# Reading substitutions in a minibinder for EthD

The target is the bacterial ethyl tert-butyl ether degradation protein EthD.

Target sequence: MPMTLQVLYPTEGGTSFDYAYYTGKHMEIVTEHMSAHFDSVLVTRGLAGGPDTPPGFHAVATFTFADQAALDACLAAAGPAVGDIPNFYSGQPQMLIGEQIG

Starting binder sequence: SEEGERAVERAIEEMKKDPGRAREIAMEMLEEIMDSEGLSRIEKLYLAFFLMVKLARIVKENGEDIDDYVDLFGIVMQ

Here is the predicted structure of the unmutated complex.
């Protein structure tokens, strides 16, 4: 059963986000340590939460996996990427572990 | 869980009060999380993630090298 991992970076609390570092150095770390385990990653920048509504998140990463075992292996290898988060984001990220339903 | 997050926050406060023991405190908290019989594997992974982000922030604030701490994640994921 295909699985997903989303890492969300809220704007709440006036947090800061370094997009250049994130798309550069951080993604190099993610690729080096985690790419053997995920099928794809899509990183999106938040633009809006609705008409005249600022985005609730600076960015969202979505990783896909063939199954639970791949997700588990990816998370087991994620330490260097998780440890890098303070270098680009000042708040507490959120995690959503999911399964494909469509 | 809210209870698990509160336990992590208490460990983080102990690390701030005793920076020389931060690695030891973090390892003890991670082991407690992973050895818990009352938590699902997904909840253990969530709490480990929560702790590691908080720890990484303390390490950066103290001017230390996060590379000295990332092995902790591998230890508890075994």
């Amino acid at each position: 059963m295909p699985m997903t991992l989303q890492v969300l970076y809220p704007t709440e609390g006036g947090t800061s986000f370094d997009y250049a570092y994130y798309t550069g150095k951080h993604m190099e770390i993610v690729t080096e340590h985690m790419s053997a385990h995920f099928d794809s990653v899509l990183v999106t920048r938040g633009l809006a939460g609705g008409p005249d509504t600022p985005p609730g998140f600076h960015a969202v990463a979505t990783f896909t996996f063939a199954d639970q075992a791949a997700l588990d292996a990816c998370l087991a290898a994620a330490g260097p990427a998780v440890g890098d988060i303070p270098n680009f984001y000042s708040g507490q990220p959120q995690m959503l572990i999911g399964e494909q339903i469509g | 869980s809210e209870e698990g997050e509160r336990a992590v926050e208490r460990a983080i406060e102990e690390m701030k009060k005793d920076p020389g023991r931060a690695r030891e405190i973090a390892m003890e908290m991670l082991e407690e999380i992973m050895d818990s019989e009352g938590l699902s594997r997904i909840e253990k992974l969530y709490l480990a993630f929560f702790l590691m982000v908080k720890l990484a922030r303390i390490v950066k604030e103290n001017g230390e090298d996060i590379d000295d701490y990332v092995d902790l994640f591998g230890i508890v994921m075994q």

Every structure and outcome here is a computed prediction, not a measurement.

## 1. R57→M

Problem: R57, on binder helix 3, lies against a target loop. What does R57→M do to the starting design?

Solution: The substitution is predicted to be neutral. Arginine hydrogen-bonds to the backbone of target Y89, S90 and G91, whereas methionine rests against target P86 and G91. Nonpolar contact may make up for the lost bonds. The starting sequence remains the working design.

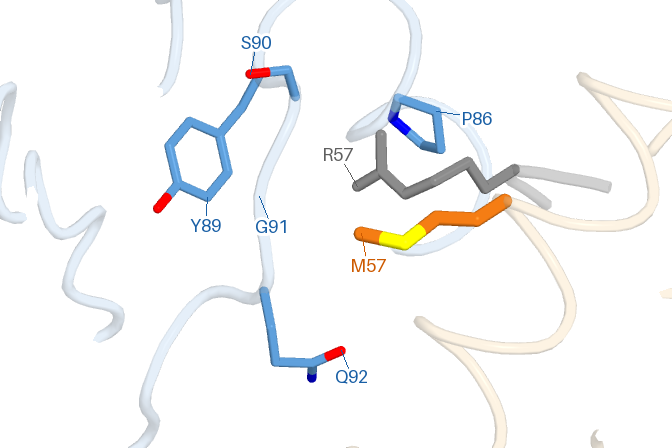
R57→M beside target P86, Y89, S90, G91 and Q92, with the old side chain in gray, the new one in orange and target residues in blue. Each close-up shows one of several predicted models, with close polar atoms joined by dashes; the text counts only contacts that most of the models share.

## 2. I58→V

Problem: One step along the helix, does trimming a carbon with I58→V matter?

Solution: The modelled interface holds steady. Neither side chain keeps in contact with the target, and I58 stays.

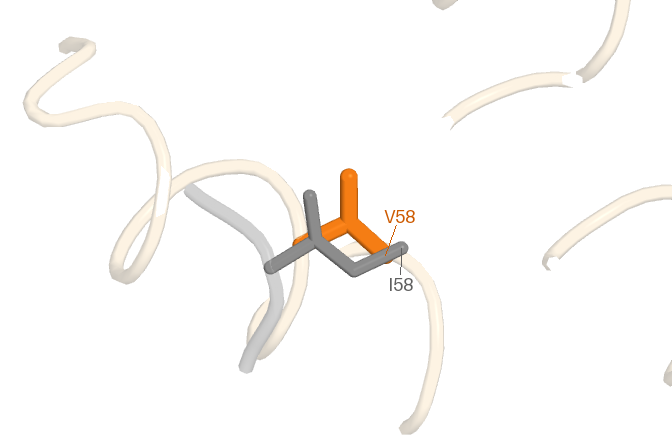
I58→V, with no target residue near enough to draw.

## 3. F49→W + K60→T

Problem: F49→W + K60→T enlarges one helix 3 side chain and shortens another. How does the pair fare?

Solution: Together they are predicted to be neutral. Tryptophan keeps phenylalanine's contacts with target P93 and M95 but trades V82 for Q94. Threonine still touches target P86, without lysine's hydrogen bond to its backbone. The separate effects could be small or could cancel, and neither substitution is kept.

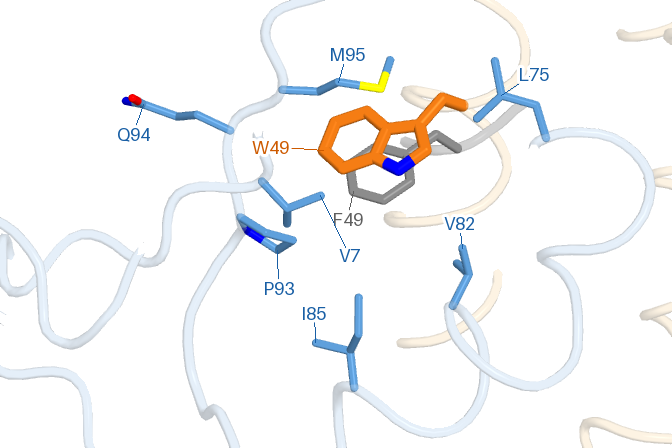
F49→W among target V82, I85, P93, Q94 and M95.

## 4. I66→L

Problem: What follows when I66→L moves a side-chain branch on binder helix 4?

Solution: The computed effect is negligible. Both isomers lie against target G83, which seems to accept either shape. The working design retains I66.

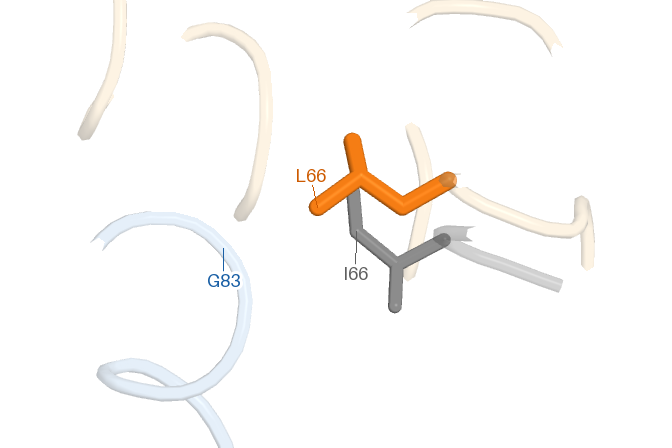
I66→L next to target G83.

## 5. V53→K

Problem: V53 sits midway along binder helix 3. What is the effect of V53→K?

Solution: The modelled interface deteriorates sharply. Valine nestles against target Q92 and P93, but the lysine mutant cannot be placed on the target reliably, so its contacts are unknown. A long, charged side chain probably fits poorly in a space suited to a compact, nonpolar one. V53 stays.

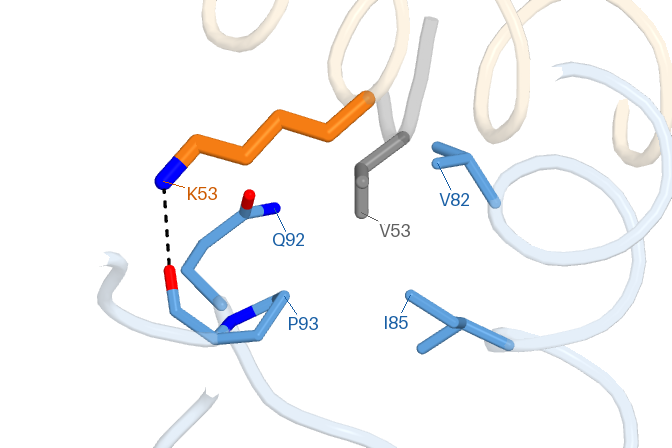
V53→K with target V82, I85, Q92 and P93.

## 6. R41→K

Problem: R41→K exchanges one positive residue for another early in binder helix 3. Does the choice matter?

Solution: This mutant is predicted to be neutral. Lysine preserves the salt bridge to target D72, suggesting that either positive group can serve here. R41 is retained.

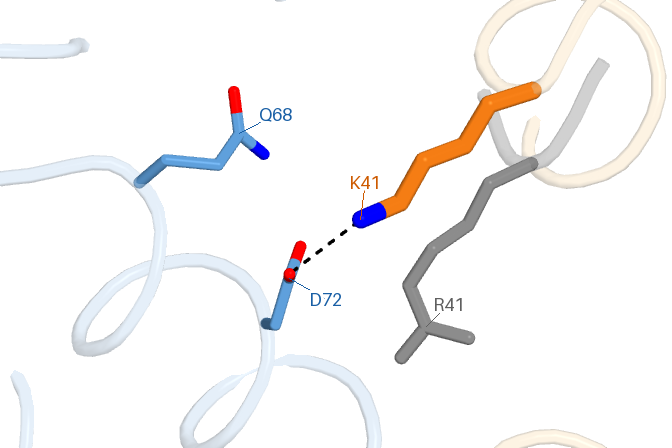
R41→K near target Q68 and D72.

## 7. F50→H

Problem: How does a more polar ring on helix 3, from F50→H, compare with the working design?

Solution: The modelled interface is about as good as before. Both rings touch target Q92, and histidine also hydrogen-bonds to it. That bond may only repay the cost of taking polar groups out of water. The substitution is not adopted.

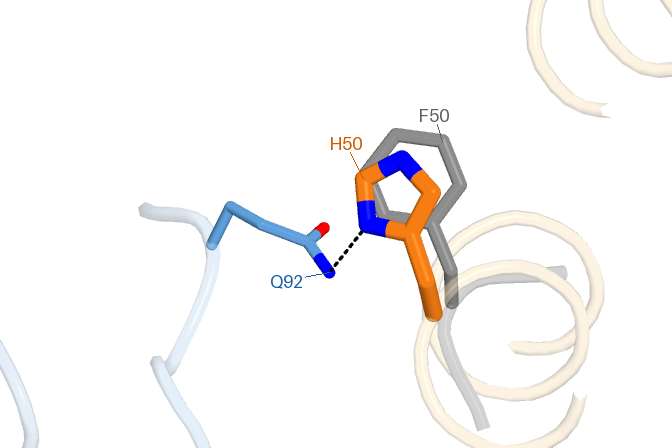
F50→H beside target Q92.

## 8. L45→F

Problem: L45, on binder helix 3, faces a target helix. What does an aromatic ring bring in L45→F?

Solution: It is computed to make little difference. Leucine meets target L75, and phenylalanine reaches D72 as well, though a nonpolar ring presumably has little to offer a carboxylate. L45 remains in the working design.

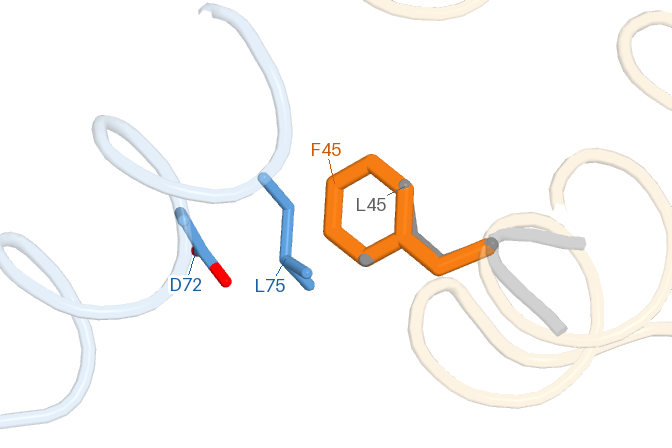
L45→F with target D72 and L75.

## 9. I42→Y

Problem: I42→Y puts a ring and a hydroxyl near the start of binder helix 3. What is the result?

Solution: The modelled interface improves. Isoleucine touches only target I97, while tyrosine keeps that contact and extends to target Q68, forming a hydrogen bond. Binder L45, R57 and F73 also pick up contacts with target I97, P86 and V82, respectively, but these appear in neutral mutants too. The reach to Q68 is therefore a plausible contributor in this background. This mutant becomes the working design.

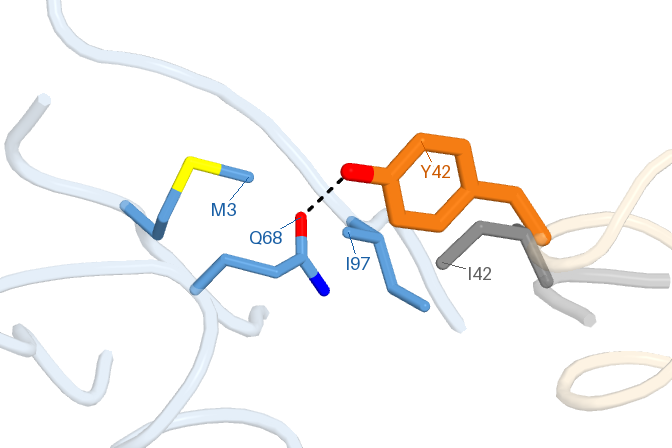
I42→Y among target M3, Q68 and I97.

## 10. E32→S

Problem: Does removing a negative charge from binder helix 2 with E32→S change anything?

Solution: The change is predicted to be neutral. Neither glutamate nor serine has a lasting contact with the target, and E32 is kept.

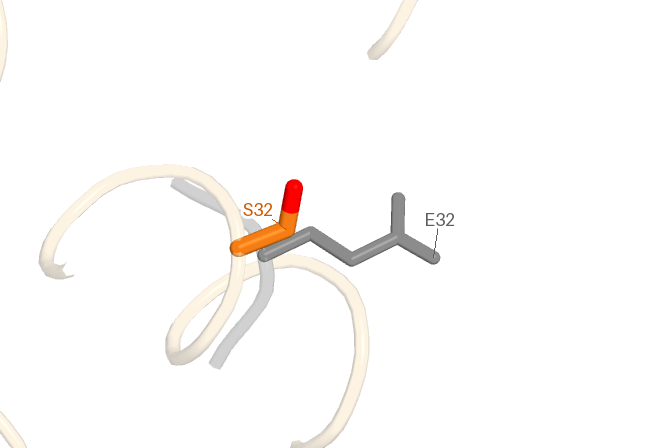
E32→S, with no target residue within drawing range.

## 11. Y46→K

Problem: Y46→K replaces a helix 3 ring with a flexible, charged chain. How does the design respond?

Solution: The modelled interface neither improves nor deteriorates appreciably. Both residues merely graze target M95, so this position probably leaves a charge more access to water than binder position 53 does. Y46 stays.

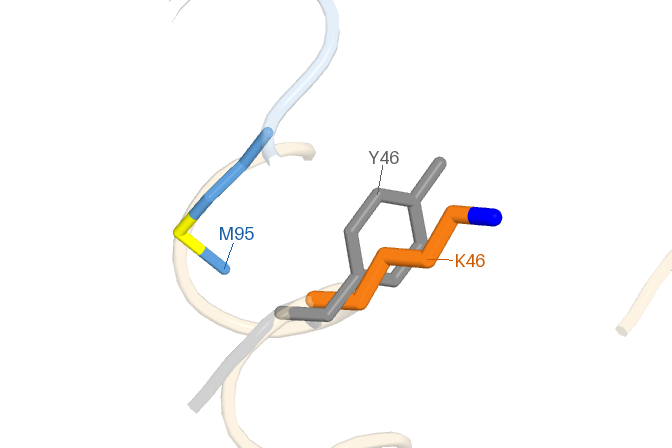
Y46→K near target M95.

## 12. R57→F

Problem: What happens when R57→F presents an aromatic ring to the target loop?

Solution: The substitution is computed to be favorable. In the working design, arginine touches target P86 and S90 and hydrogen-bonds to the backbone of Y89 and G91. Phenylalanine gives up those bonds and lies across target P86, S90 and G91. Since methionine is neutral in the starting design, the benefit may come from a flat, rigid ring more than from nonpolar character alone. F57 is carried forward.

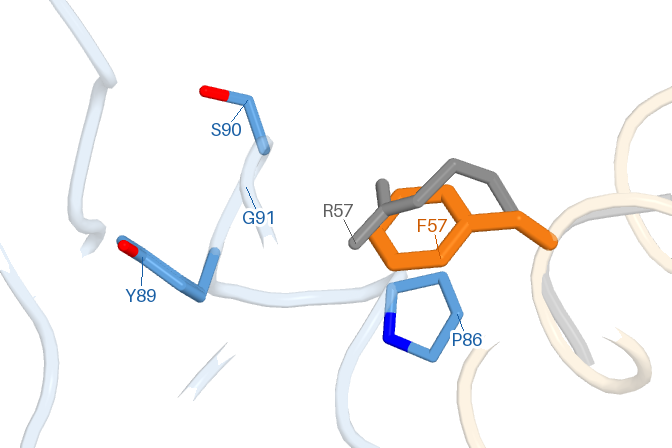
R57→F against target P86, Y89, S90 and G91.

## 13. F49→Y

Problem: F49→Y adds a hydroxyl to a ring in the middle of binder helix 3. What does that do?

Solution: It is predicted to be deleterious. Either ring contacts target V82, P93 and M95, but binder Y42 no longer rests against target Q68, and binder L45 loses target I97. The hydroxyl may sit awkwardly among nonpolar neighbors and shift the helix in this particular design. F49 is retained.

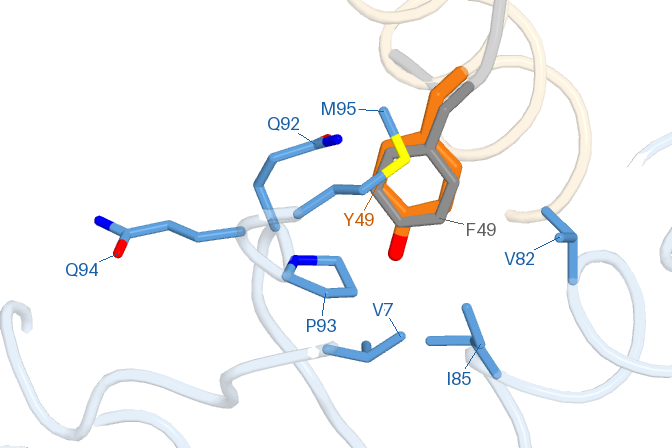
F49→Y surrounded by target V7, V82, I85, P93 and M95.

## 14. M34→R

Problem: On binder helix 2, M34→R introduces a positive charge. How does this mutant compare?

Solution: The modelled interface improves. Neither residue makes a sustained contact with the target, so direct contacts do not explain the result. Elsewhere, binder F49, F73 and M77 gain contact with target I85, A78 and D72, respectively, while binder Y42, L45 and F57 give up some packing. R34 joins the working design.

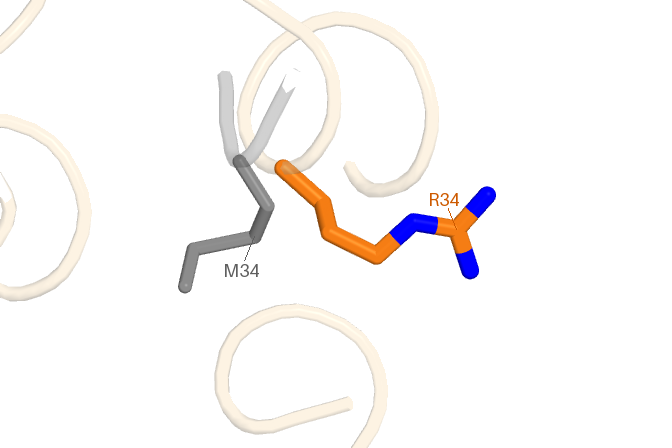
M34→R, with no target residue close enough to show.

## 15. A56→V

Problem: What comes of A56→V, which gives a small helix 3 residue a branched side chain?

Solution: This substitution is computed to be unfavorable. Alanine and valine both meet target G83 and P86, so the extra bulk finds no new partner. Valine may crowd a close approach between the helices, and it is also a poorer helix former. A56 stays.

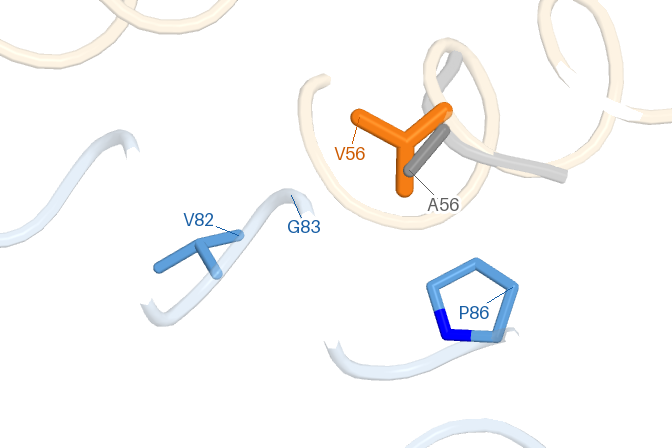
A56→V facing target V82, G83 and P86.

## 16. Y42→D

Problem: Y42→D swaps the tyrosine early in helix 3 for a short acid. What is the consequence?

Solution: The mutant is predicted to be neutral. Tyrosine hydrogen-bonds to target Q68 and leans on I97, whereas aspartate only brushes I97. The contacts do not explain why this loss is tolerated. Whatever tyrosine offers over isoleucine in mutant 9, its ring and its bond to Q68 appear dispensable in this background. The working design keeps Y42.

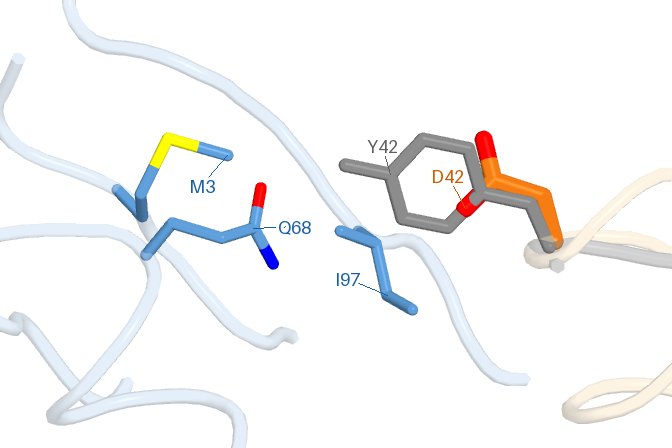
Y42→D with target M3, Q68 and I97.

## 17. L45→Y + E64→L

Problem: L45→Y + E64→L alters both helix 3 and a binder loop. How does the combination fare?

Solution: The pair is predicted to be beneficial. Tyrosine keeps leucine's contact with target L75, adds I97 and hydrogen-bonds to D72. Binder R41 also gains a hydrogen bond to target Q68, while binder position 64 has no stable target contact before or after. The hydroxyl is an appealing explanation, since phenylalanine lacks it and is neutral in mutant 8, but no mutant separates the two substitutions. Both are carried forward.

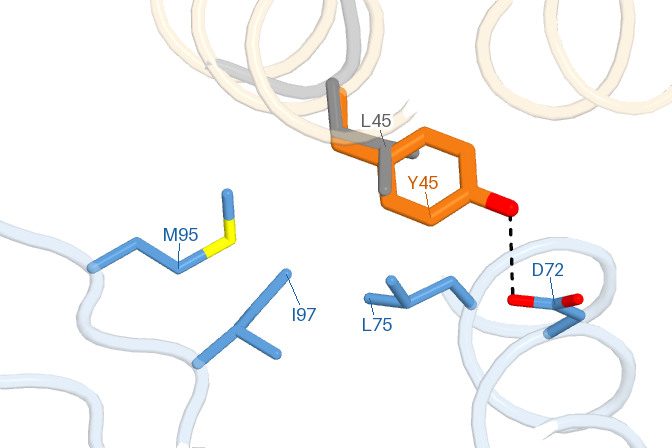
L45→Y among target D72, L75, M95 and I97.

## 18. F49→Y

Problem: With R34, Y45 and L64 now in the binder, what does F49→Y do?

Solution: Here it is predicted to be neutral. Tyrosine retains target V82, P93 and M95 but loses I85. The contrast with mutant 13 suggests that the hydroxyl's cost depends on the surrounding design, though the contacts do not show why. It helps in neither setting, and F49 stays.

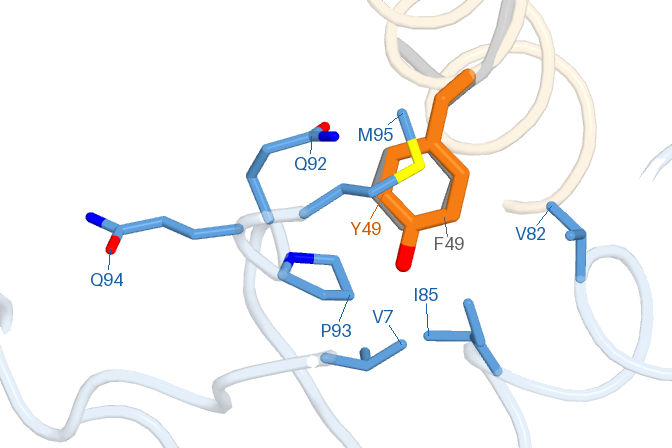
F49→Y beside target V7, V82, I85, P93 and M95.

## The resulting design

The best design overall is mutant 17, which carries M34→R + I42→Y + L45→Y + R57→F + E64→L. Its modelled interface improves greatly on the starting one and is predicted with confidence.

Final binder sequence: SEEGERAVERAIEEMKKDPGRAREIAMEMLEEIRDSEGLSRYEKYYLAFFLMVKLAFIVKENGLDIDDYVDLFGIVMQ

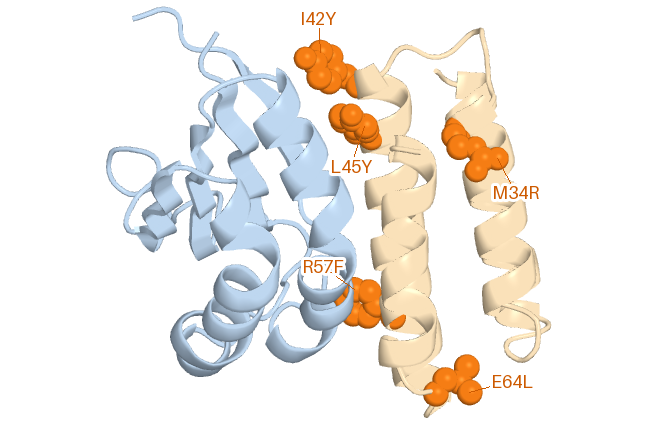
The whole final complex, with the target in pale blue, the binder in pale orange and side chains that differ from the start as orange spheres.

## What EthD wants from a binder

The predictions favor a largely nonpolar center on binder helix 3. F49 covers target V82, I85, P93 and M95, compact V53 meets target Q92 and P93, and small A56 fits against target G83 and P86. Binder helix 4 supports this with I66, V70, F73 and M77, which line the target's helical stretch from L75 to G83.

At one end of the site, the models prefer phenylalanine at binder position 57, over target P86 and S90, to an arginine that bonds with the loop backbone. Nearby, binder K60 hydrogen-bonds to the backbone of target P86. At the other end, the favored design combines packing with polar contacts: a positive residue at binder position 41 pairs with target D72, and binder Y42 and Y45 touch target I97 while bonding to Q68 and D72, respectively. Position 42 also tolerates aspartate, however, and Y45 is tested only alongside L64. Binder R34 is favored without a direct contact to account for it.

The predictions argue most strongly against lysine at binder position 53, and also against valine at 56. Tyrosine at 49 is neutral at best. An added hydrogen bond or a larger ring is not enough by itself to improve the modelled interface, as H50 and F45 in the binder show, so each substitution is best judged in the design that will carry it.